Scientist: The target here is the heme biosynthesis protein HemY from a Tissierellia bacterium, possibly just one domain of it, and the binder is an antibody Fv with a heavy chain (HC) and a light chain (LC).
Target sequence: MLINTTKETVDEIKKVIEEYPEEGSCVRIFLAGMGCSGPAFGLALDERGEKDLYYESEGQGFVMESSFYEEYGDFNIEYADGGYIVRPVNAPAAFNGCASCAGGCN
Starting binder, HC then LC: VH: QVQLVQSGGGLVQPGGSLRVSCAASGFTFSDYWMDWVRQAPGKGFEWVGRSGGQAYGDTTEYAASVRGRFTISRHTSEDLLYLELNTVKTEDTAVYFCARGQGDFGGIVRSSSPLDIWGQGTMVTVSS VL: DIQMTQSPSSVSASVGDRVIITCRASQGRYKYLAWYQQKPGRAPRLLIYDASKLQSGVPSRFSGRGSGTEFTLTINSLQPEDFATYYCQQLYKYPFTFGGGTKVEIK

Co-folded model of the target and the binder:
Amino acid sequence: MLINTTKETVDEIKKVIEEYPEEGSCVRIFLAGMGCSGPAFGLALDERGEKDLYYESEGQGFVMESSFYEEYGDFNIEYADGGYIVRPVNAPAAFNGCASCAGGCN
Amino acid sequence: QVQLVQSGGGLVQPGGSLRVSCAASGFTFSDYWMDWVRQAPGKGFEWVGRSGGQAYGDTTEYAASVRGRFTISRHTSEDLLYLELNTVKTEDTAVYFCARGQGDFGGIVRSSSPLDIWGQGTMVTVSS
Amino acid sequence: DIQMTQSPSSVSASVGDRVIITCRASQGRYKYLAWYQQKPGRAPRLLIYDASKLQSGVPSRFSGRGSGTEFTLTINSLQPEDFATYYCQQLYKYPFTFGGGTKVEIK
């Protein structure tokens, strides 16, 4: 399991962890729901569980469930414009996140 | 202080449509995941779906029983959550609750999403 | 979908009794479970989240335990106001399914 981040991204994440240390010291990658172009992903504060895959990037631990990794693979995580962009590295052809849809998705 | 007040509902014939509304107050609505949950008369609960907050672009997820027929949406400037029920069936008859789920921390959520604040419920009856 | 099997479906008990309610998930992970109380004609009230954490304002006679797929809600020293139906909810995978409920009746 590889999680590609930047120092800037991890610095923003660590601010949140420091404010809410009781929520967990790891960042879980999870399925947030369905967007216009397919799965949308998010980040959650959590603890490392027994069945989690673990990867450390820029001094920050990341976790995901082994079955989740089998489905989506490695991830890119970037903090930009006040938010997190969470995407599989090996997205299907033409896979992109979809913003809220003026033209309708679904 | 923190509350969810529901409106809408009522009687609708099979195949018809209606909208249930949920008004939030006392908290920053756009920071919270919001859920719809229903309870058929004399039965337990069925999770209907949820809407992510602003950090998640109002991403939605639905139970299979309502996917393609129901739509969750928000009017964020008015702190309103909507559930649009379309192509309704008699098995959609239930009390519909809105509930507040997880708040985010700058786009990062907690490890779980308990439903800590509930609306009073709105009855939807699907009958010919 | 994760199946939630809640037992018993009902229990009659006296004031002061200890009541134990069990929820079993067909799959699940440590701590992704909540417990709710519902009185007739009312919306549910959150009691326990993360399997064992007591929600603010909930009496300490309520406690939760469990991990993985097996979870319990315990009411120590049952009070008259505890007459209600109790539900678990898994928060691990969509759809976030509920148990079938346990009706607690005061004898």
């Amino acid at each position: 399991m590889l999680i590609n981040t930047t120092k800037e991204t991890v610095d923003e994440i660590k601010k949140v962890i420091e404010e809410y240390p009781e929520e967990g010291s790891c960042v879980r990658i999870f399925l947030a729901g369905m967007g216009c172009s397919g799965p949308a992903f998010g980040l959650a504060l959590d603890e490392r569980g027994e069945k989690d895959l673990y990867y450390e990037s820029e001094g920050q631990g990341f976790v995901m469930e082994s079955s989740f990794y089998e489905e989506y693979g490695d991830f890119n995580i970037e903090y930009a414009d006040g938010g997190y962009i969470v995407r599989p590295v090996n997205a299907p052809a033409a896979f992109n996140g979809c913003a809220s849809c003026a033209g309708g998705c679904n | 202080q923190v509350q969810l007040v529901q409106s809408g509902g009522g009687l609708v014939q099979p195949g018809g449509s209606l909208r249930v509304s949920c008004a939030a107050s006392g908290f920053t609505f756009s920071d919270y995941w919001m859920d719809w949950v229903r309870q058929a008369p004399g039965k337990g609960f069925e999770w209907v779906g949820r809407s992510g907050g602003q950090a998640y672009g109002d991403t939605t997820e639905y139970a299979a029983s309502v996917r393609g027929r129901f739509t969750i949406s928000r009017h964020t400037s008015e702190d309103l959550l909507y559930l649009e029920l379309n192509t309704v069936k008699t098995e959609d008859t239930a009390v519909y609750f809105c509930a507040r789920g997880q708040g985010d921390f700058g786009g990062i959520v907690r490890s779980s999403s308990p439903l800590d604040i509930w609306g009073q419920g709105t009855m939807v009856t699907v009958s010919s | 979908d994760i199946q939630m099997t809640q037992s018993p479906s009902s229990v009659s008990a006296s004031v002061g009794d200890r009541v134990i309610i069990t929820c079993r998930a067909s799959q699940g992970r440590y701590k992704y479970l909540a417990w709710y109380q519902q009185k007739p004609g009312r919306a549910p009230r959150l009691l326990i989240y993360d399997a064992s954490k007591l929600q603010s304002g909930v009496p300490s006679r309520f406690s939760g335990r469990g991990s993985g797929t097996e979870f319990t809600l315990t009411i120590n020293s049952l009070q008259p106001e505890d007459f209600a139906t109790y539900y678990c909810q898994q928060l691990y995978k969509y759809p976030f399914t509920f148990g079938g409920g346990t009706k607690v009746e005061i004898k």
How does this design sit on the target?

Colleague: Everything we discuss, structures and outcomes alike, is computed: these are predicted changes in binding, and nobody has measured them. Residues are numbered sequentially along each chain. The third heavy-chain loop, CDR-H3, lies along the target strand around Leu43 to Asp46. There HC Val109 pairs backbone to backbone with Leu43 and Leu45, and HC Ile108 fills a greasy pocket formed by Ile13, Val16, Leu43, Ala44, Leu45 and Tyr84. HC Trp33, Tyr56 and Thr59 cover the strand at Ala32. The LC faces an acidic patch, with Arg29 near Asp52 and Glu65, Tyr32 and Lys31 on Asp46, and Tyr92 on Glu65.

Scientist: Take HC Gly106Leu, HC Arg110Lys and LC Arg29Lys together. Gly106 only grazes the target's Tyr84, Arg110 forms a salt bridge with Glu23, and LC Arg29 has salt bridges with Asp52 and Glu65. Does this strengthen or weaken the complex?

Colleague: It weakens it, by prediction, so the starting design remains the current lead. Leu106 gains contact with Val16, but Lys110 keeps only packing against Glu23, and Lys29 keeps Asp52 while losing Glu65. Weaker charge pairing may be the cause, though the three changes can't be separated.

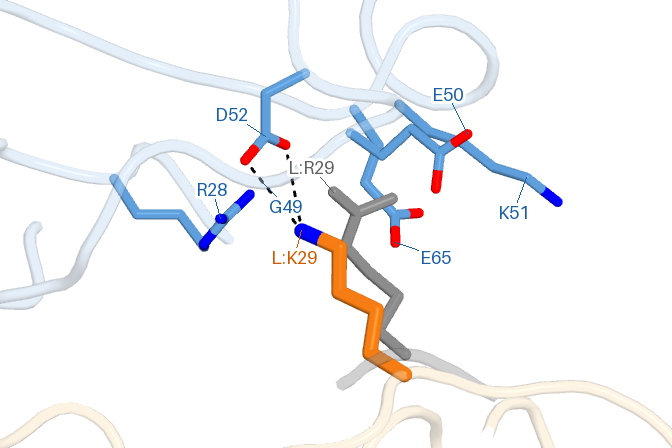
Close-up of LC Arg29Lys, old side chain in gray and new one in orange, with target residues including Asp52 and Glu65 in blue. Dashes in these pictures mark polar contacts in a single prediction; only those that persist from model to model count as bonds in the text.

Scientist: My supervisor asks me to check HC Phe105Trp with HC Ile108Met and LC Arg29Lys. Phe105 packs on Val16 and Tyr20, Ile108 sits in the greasy pocket, and Arg29 is as before. Is it a better binder than the current lead?

Colleague: No, it's predicted to be a much poorer one. Trp105 keeps Tyr20 but loses Val16, Met108 loses Val16 and Ala44, and Lys29 holds nothing steadily. Poorer filling of the pocket is a plausible reason, but the changes come as a set.

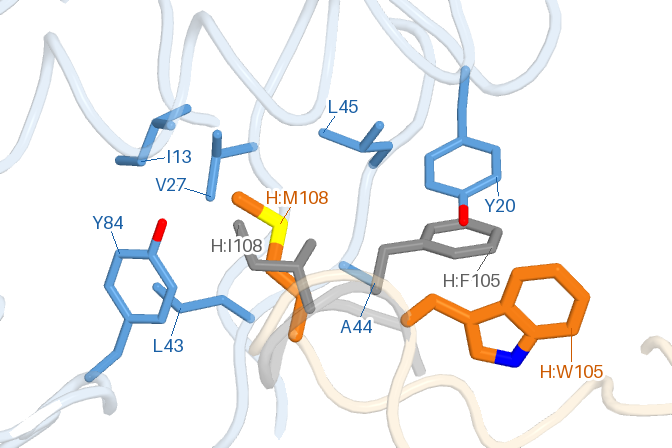
Close-up of HC Ile108Met and HC Phe105Trp, with target residues including Ile13, Tyr20, Leu43 and Leu45.

Scientist: Quick sanity check on HC Gly107Phe plus LC Tyr32Val: gain, loss or wash? Gly107 just skims Leu43 and Tyr84, and Tyr32 hydrogen-bonds to Asp46.

Colleague: A large loss, as modelled. Neither new residue settles into a position the model is sure of, so contacts say little. Perhaps a bulky ring has no room where glycine sat, but this pair doesn't show which change does the damage.

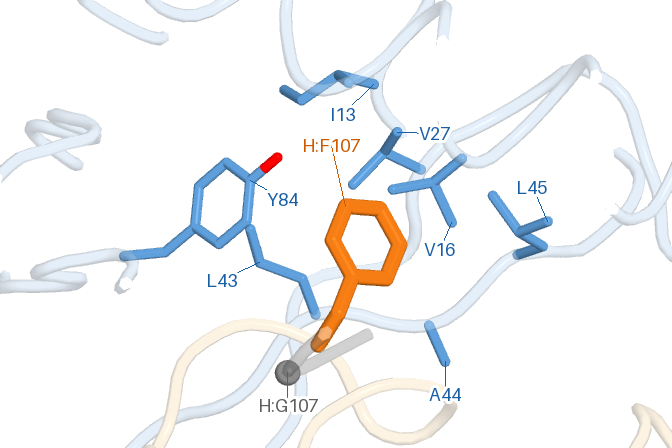
Close-up of HC Gly107Phe, with target residues including Val16, Leu43, Leu45 and Tyr84.

Scientist: Next is LC Lys93Arg, in CDR-L3. The lysine is only just within reach of Glu65. Stronger or weaker?

Colleague: Neither; the prediction is about level, and the lead stays put. Arg93 does form a salt bridge with Glu65 and a hydrogen bond to Ser67. Both sit on the polar rim, where new contacts may be largely offset by the water they displace.

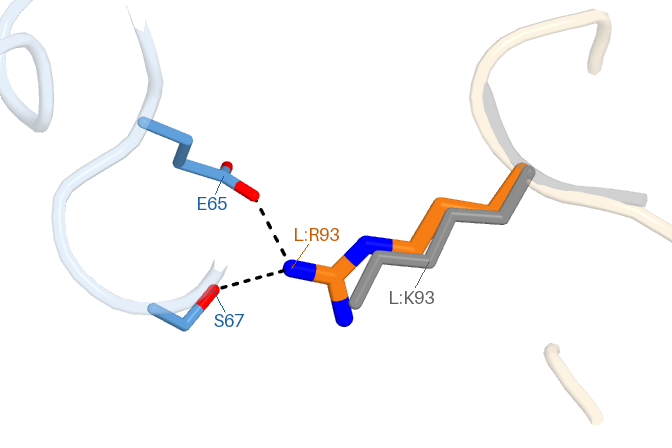
Close-up of LC Lys93Arg, with the target's Glu65 and Ser67.

Scientist: Is the LC Tyr32Thr version a better binder than the current lead? This removes the tyrosine that hydrogen-bonds to Asp46.

Colleague: No, the two are predicted to be on par. Thr32 has no steady contact, and LC Arg29 also loses Asp52, while HC Glu61 now packs on Gly33. The tyrosine's hydrogen bond seems to contribute little by itself.

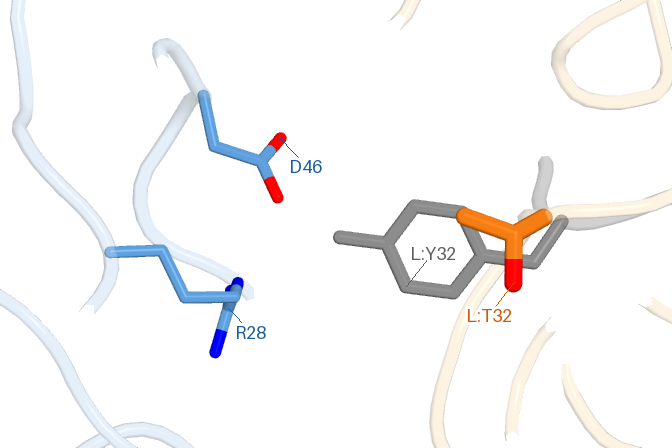
Close-up of LC Tyr32Thr, with the target's Arg28 and Asp46.

Scientist: HC Phe105Trp with HC Gly106Trp: gain, loss or wash? Phe105 packs on Val16 and Tyr20, and Gly106 barely reaches Tyr84.

Colleague: Loss, on the predictions. Trp105 has no steady contact, and Trp106 only grazes Tyr20 and Tyr84. Nearby, HC Tyr56 loses Gly42 and its hydrogen bond to the backbone of Leu43. Two large side chains may simply be too bulky here, though the pair doesn't say which matters more.

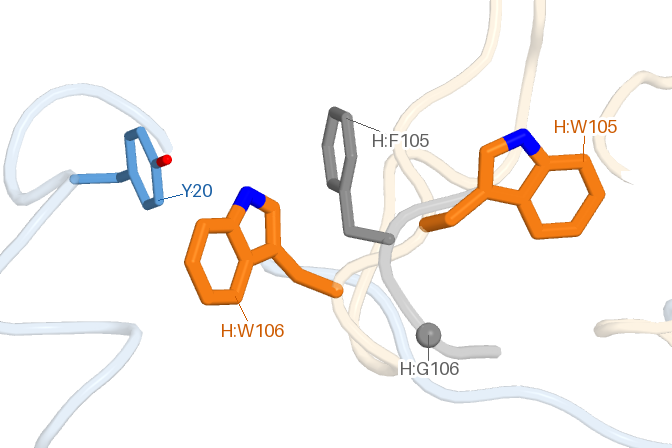
Close-up of HC Phe105Trp and HC Gly106Trp, the old binder laid onto the new pose, with the target's Tyr20.

Scientist: Now HC Ile108Met, HC Arg110Glu and LC Arg29Tyr. Those residues fill the pocket, pair with Glu23, and pair with Asp52 and Glu65. Does the complex get stronger or weaker?

Colleague: Weaker, in the model. Met108 keeps most of the pocket but loses Ala44, Glu110 sits close to Glu23 with the same charge, and Tyr29 holds nothing steadily. Putting negative beside negative is a likely part of the problem, but only a part we can infer from a triple change.

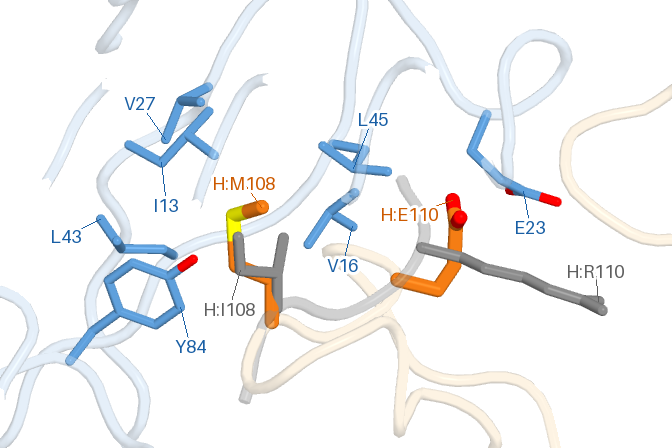
Close-up of HC Ile108Met and HC Arg110Glu, with target residues including Val16, Glu23, Leu43 and Leu45.

Scientist: My supervisor also wants LC Tyr92Asn checked. Tyr92 packs on Glu65 and hydrogen-bonds to it. Better than the current lead?

Colleague: No, it's expected to be a poorer binder. Asn92 makes no steady contact, and LC Tyr94 stops packing on Ala32. As this is a single change, the loss belongs to it; asparagine is probably too small to replace the tyrosine.

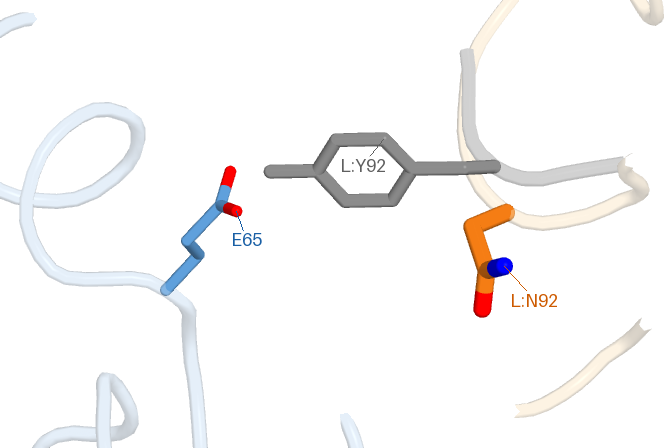
Close-up of LC Tyr92Asn, with the target's Glu65.

Scientist: Sanity check on HC Tyr56Leu with HC Ile108Tyr. Tyr56 packs on Ala32 and Gly42 and hydrogen-bonds to the backbone of Leu43, and Ile108 fills the pocket. Gain, loss or wash?

Colleague: A predicted loss. Leu56 hardly meets Ala32, Tyr108 keeps only Val16, Ala44 and Leu45, and HC Val109 loses its backbone pairing with Leu45. The larger, more polar Tyr108 may fit the pocket badly, but the Tyr56 change could contribute too.

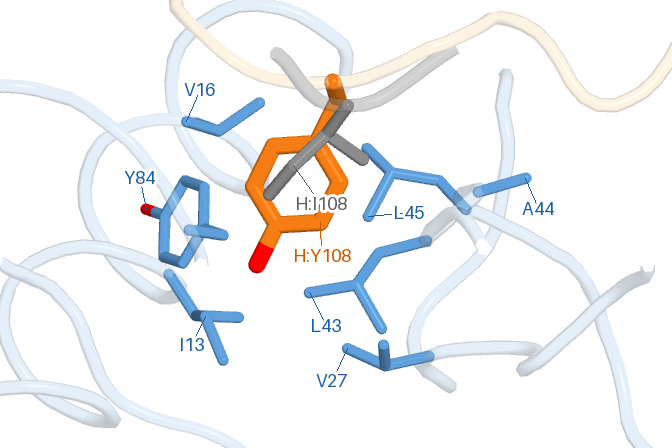
Close-up of HC Ile108Tyr, with target residues including Ile13, Val16, Leu43 and Leu45.

Scientist: What about HC Phe105Tyr, HC Arg110Val and HC Ser111Gly? Phe105 packs on Val16 and Tyr20, Arg110 has its salt bridge with Glu23, and Ser111 pairs backbone to backbone with Leu45 and packs on Asp46. Stronger or weaker?

Colleague: Stronger, by prediction, so all three changes carry forward into a new current lead. Tyr105 keeps Tyr20, Val110 packs on Tyr20, Glu23 and Leu45, and Gly111 scarcely meets Glu23. LC Lys53 now forms a salt bridge with Glu23, and LC Arg29 adds one with Asp46. A greasy Val110 plausibly suits Leu45 and Tyr20 while the LC answers Glu23's charge, but the trio shares the credit.

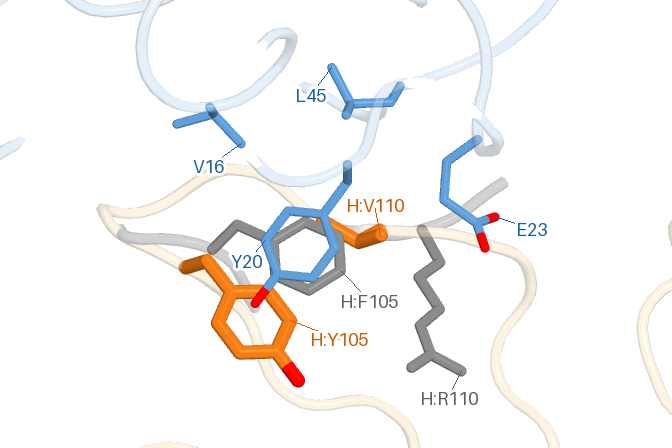
Close-up of HC Arg110Val and HC Phe105Tyr, with the target's Val16, Tyr20, Glu23 and Leu45.

Scientist: On that lead, is LC Tyr92Glu a better binder? Tyr92 still sits at Glu65.

Colleague: No, a poorer one, according to the model. Glu92 finds no steady contact, and LC Tyr30 stops packing on Glu47. An acidic side chain is a poor match for an acidic patch, and the aromatic ring is gone as well.

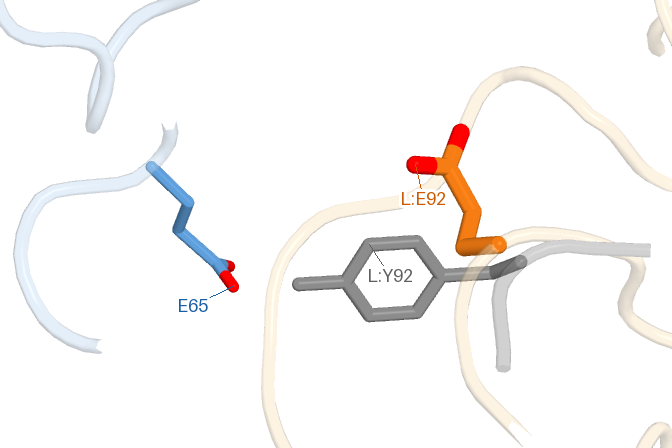
Close-up of LC Tyr92Glu, with the target's Glu65.

Scientist: HC Gly57Ser, in CDR-H2, where the glycine has no steady contact: gain, loss or wash?

Colleague: A wash, as predicted. Ser57 has no steady contact either, and the only shift is LC Tyr30 losing its packing on Glu47. A small change away from the target would be expected to matter little.

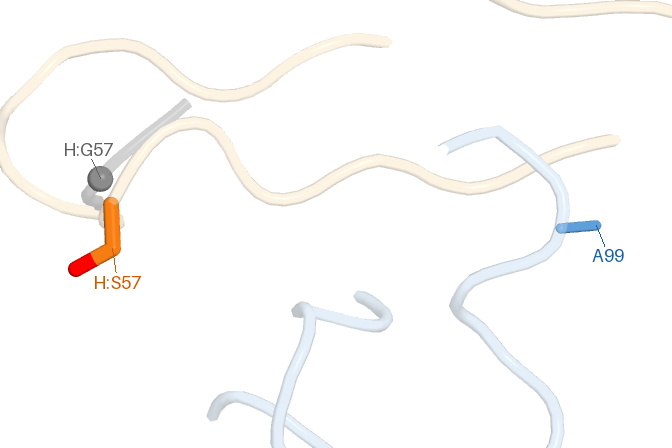
Close-up of HC Gly57Ser, with the target's Ala99.

Scientist: Then HC Ile108Tyr by itself, on the current lead. Ile108 still fills the pocket of Ile13, Val16, Leu43, Ala44, Leu45 and Tyr84. Does it strengthen or weaken the complex?

Colleague: It weakens it greatly, in the prediction. Tyr108 packs only on Val16 and Tyr84, Val109 loses its backbone pairing with Leu45, and Val110 loses Leu45 too. Here the change stands alone, so the loss is its own: tyrosine is likely too large and polar for this pocket.

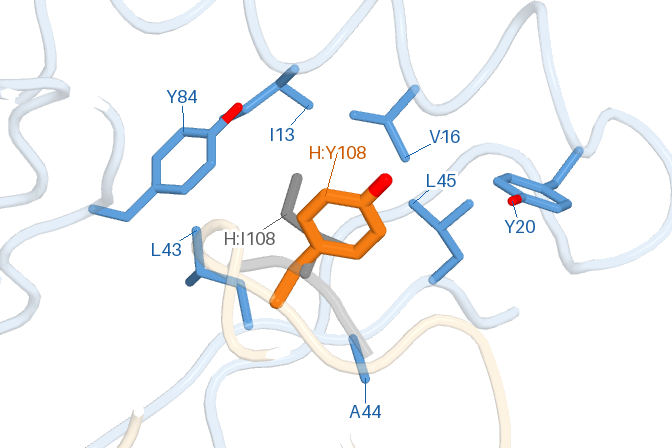
Close-up of HC Ile108Tyr, with target residues including Ile13, Val16, Leu43, Leu45 and Tyr84.

Scientist: My supervisor's next query is HC Gly111Ser with LC Tyr30Ser. Gly111 barely meets Glu23, while Tyr30 packs on Glu47 and hydrogen-bonds to it. Is this better than the current lead?

Colleague: No, they're predicted to be on par. Ser111 touches Glu23 as lightly as glycine does, and Ser30 has no steady contact. HC Tyr105 picks up Val16 and Glu19, which may offset the loss at Glu47.

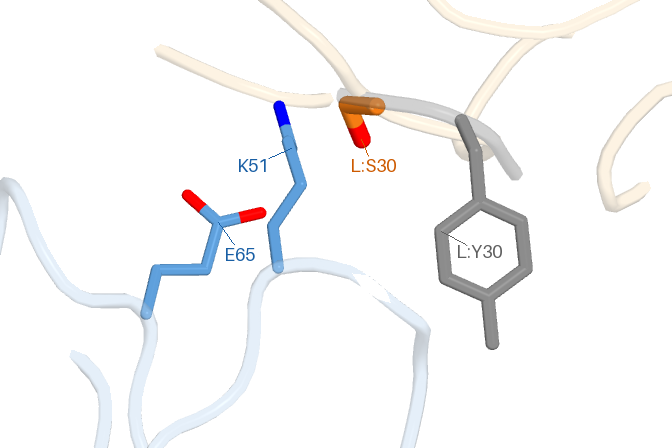
Close-up of LC Tyr30Ser, the old binder laid onto the new pose, with the target's Lys51 and Glu65.

Scientist: HC Tyr105Ser, removing the ring that packs on Tyr20: gain, loss or wash?

Colleague: A wash, on the computed ranking. Ser105 has no steady contact, yet nothing else shifts. The tyrosine's packing at this edge apparently adds little.

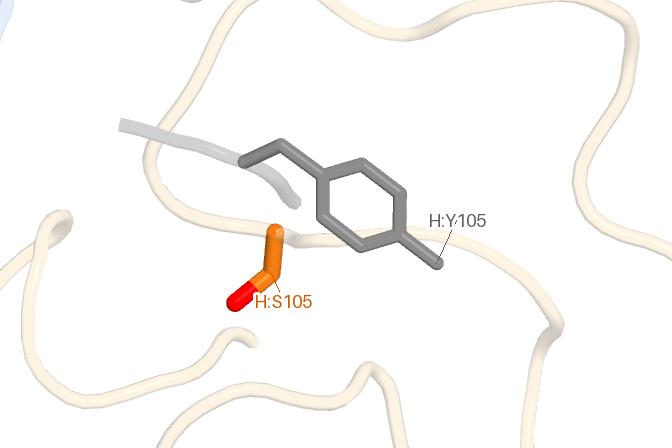
Close-up of HC Tyr105Ser, the old binder laid onto the new pose, with no target residue near enough to be drawn.

Scientist: And HC Tyr105Val with LC Lys93Arg? Tyr105 packs on Tyr20, and Lys93 only just reaches Glu65. Stronger or weaker?

Colleague: Stronger, by prediction, and both changes carry forward in the new current lead. Val105 packs on Val16 as well as Tyr20, and Arg93 forms a salt bridge with Glu65 and a hydrogen bond to Ser67. A compact greasy side chain plausibly suits Val16. Still, Lys93Arg is level when tried alone on the starting design, and Tyr105Val is never tried alone, so the credit stays with the pair.

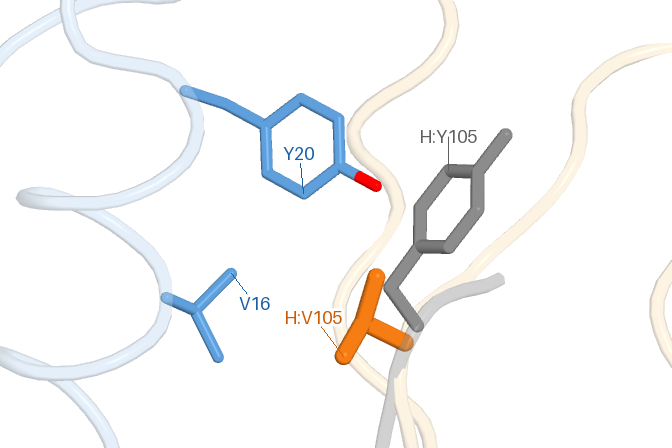
Close-up of HC Tyr105Val, with the target's Val16 and Tyr20.

Scientist: Is HC Ser113Ile a better binder than that lead? Ser113 is in CDR-H3 but has no steady contact with the target.

Colleague: Yes, it's predicted to be the better binder, and it becomes the current lead. Ile113 doesn't touch the target steadily either. Val110 regains Glu23, while LC Arg29 swaps Asp52 and Glu65 for Asp46, and HC Tyr56 loses its hydrogen bond to Leu43's backbone. These mixed shifts don't explain the gain; a steadier loop is possible, but that is a guess.

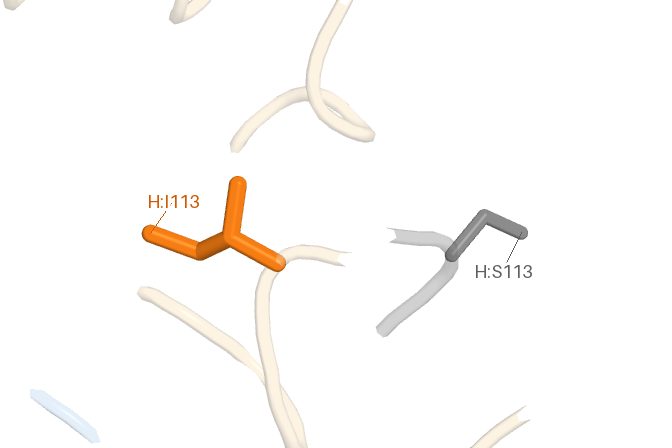
Close-up of HC Ser113Ile, the old binder laid onto the new pose, with no target residue near enough to be drawn.

Scientist: So which design is best overall?

Colleague: This one, with HC Phe105Val, Arg110Val, Ser111Gly and Ser113Ile plus LC Lys93Arg relative to the start. It is predicted to bind far better than the starting design, and the model is confident of its interface.
Final binder, HC then LC: VH: QVQLVQSGGGLVQPGGSLRVSCAASGFTFSDYWMDWVRQAPGKGFEWVGRSGGQAYGDTTEYAASVRGRFTISRHTSEDLLYLELNTVKTEDTAVYFCARGQGDVGGIVVGSIPLDIWGQGTMVTVSS VL: DIQMTQSPSSVSASVGDRVIITCRASQGRYKYLAWYQQKPGRAPRLLIYDASKLQSGVPSRFSGRGSGTEFTLTINSLQPEDFATYYCQQLYRYPFTFGGGTKVEIK

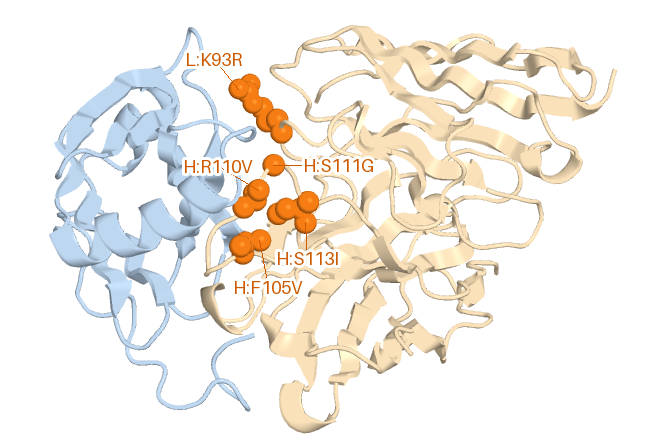
The whole final complex, target in pale blue and binder in pale orange, with the side chains that differ from the start as orange spheres.

Scientist: What does this target want from a binder, then?

Colleague: The predictions favor a compact, greasy CDR-H3 on the strand from Leu43 to Leu45. HC 108 matters most clearly: keep isoleucine, since tyrosine alone is a large predicted loss and methionine appears only in losing combinations. HC Val109 should keep its backbone pairing with Leu43 and Leu45. Valine at HC 110 looks good beside Tyr20 and Leu45, and glutamate there looks unwise near Glu23, though each is seen only in combination. HC 105 tolerates serine and does well with valine in a pair, while tryptophan appears only in losing sets. Bulk at HC 106 and 107 is also best avoided, with the same caution.

On the LC, keep Tyr92 by Glu65, because asparagine and glutamate each lose when tried alone. Basic side chains suit the acidic patch: Arg29 looks worth keeping, though its replacements are never isolated, and Arg93 is harmless alone and part of a winning pair. LC Tyr32 has some freedom, since threonine is level there. HC Ile113 is worth keeping too, as a reminder that a residue can help the prediction without touching the target.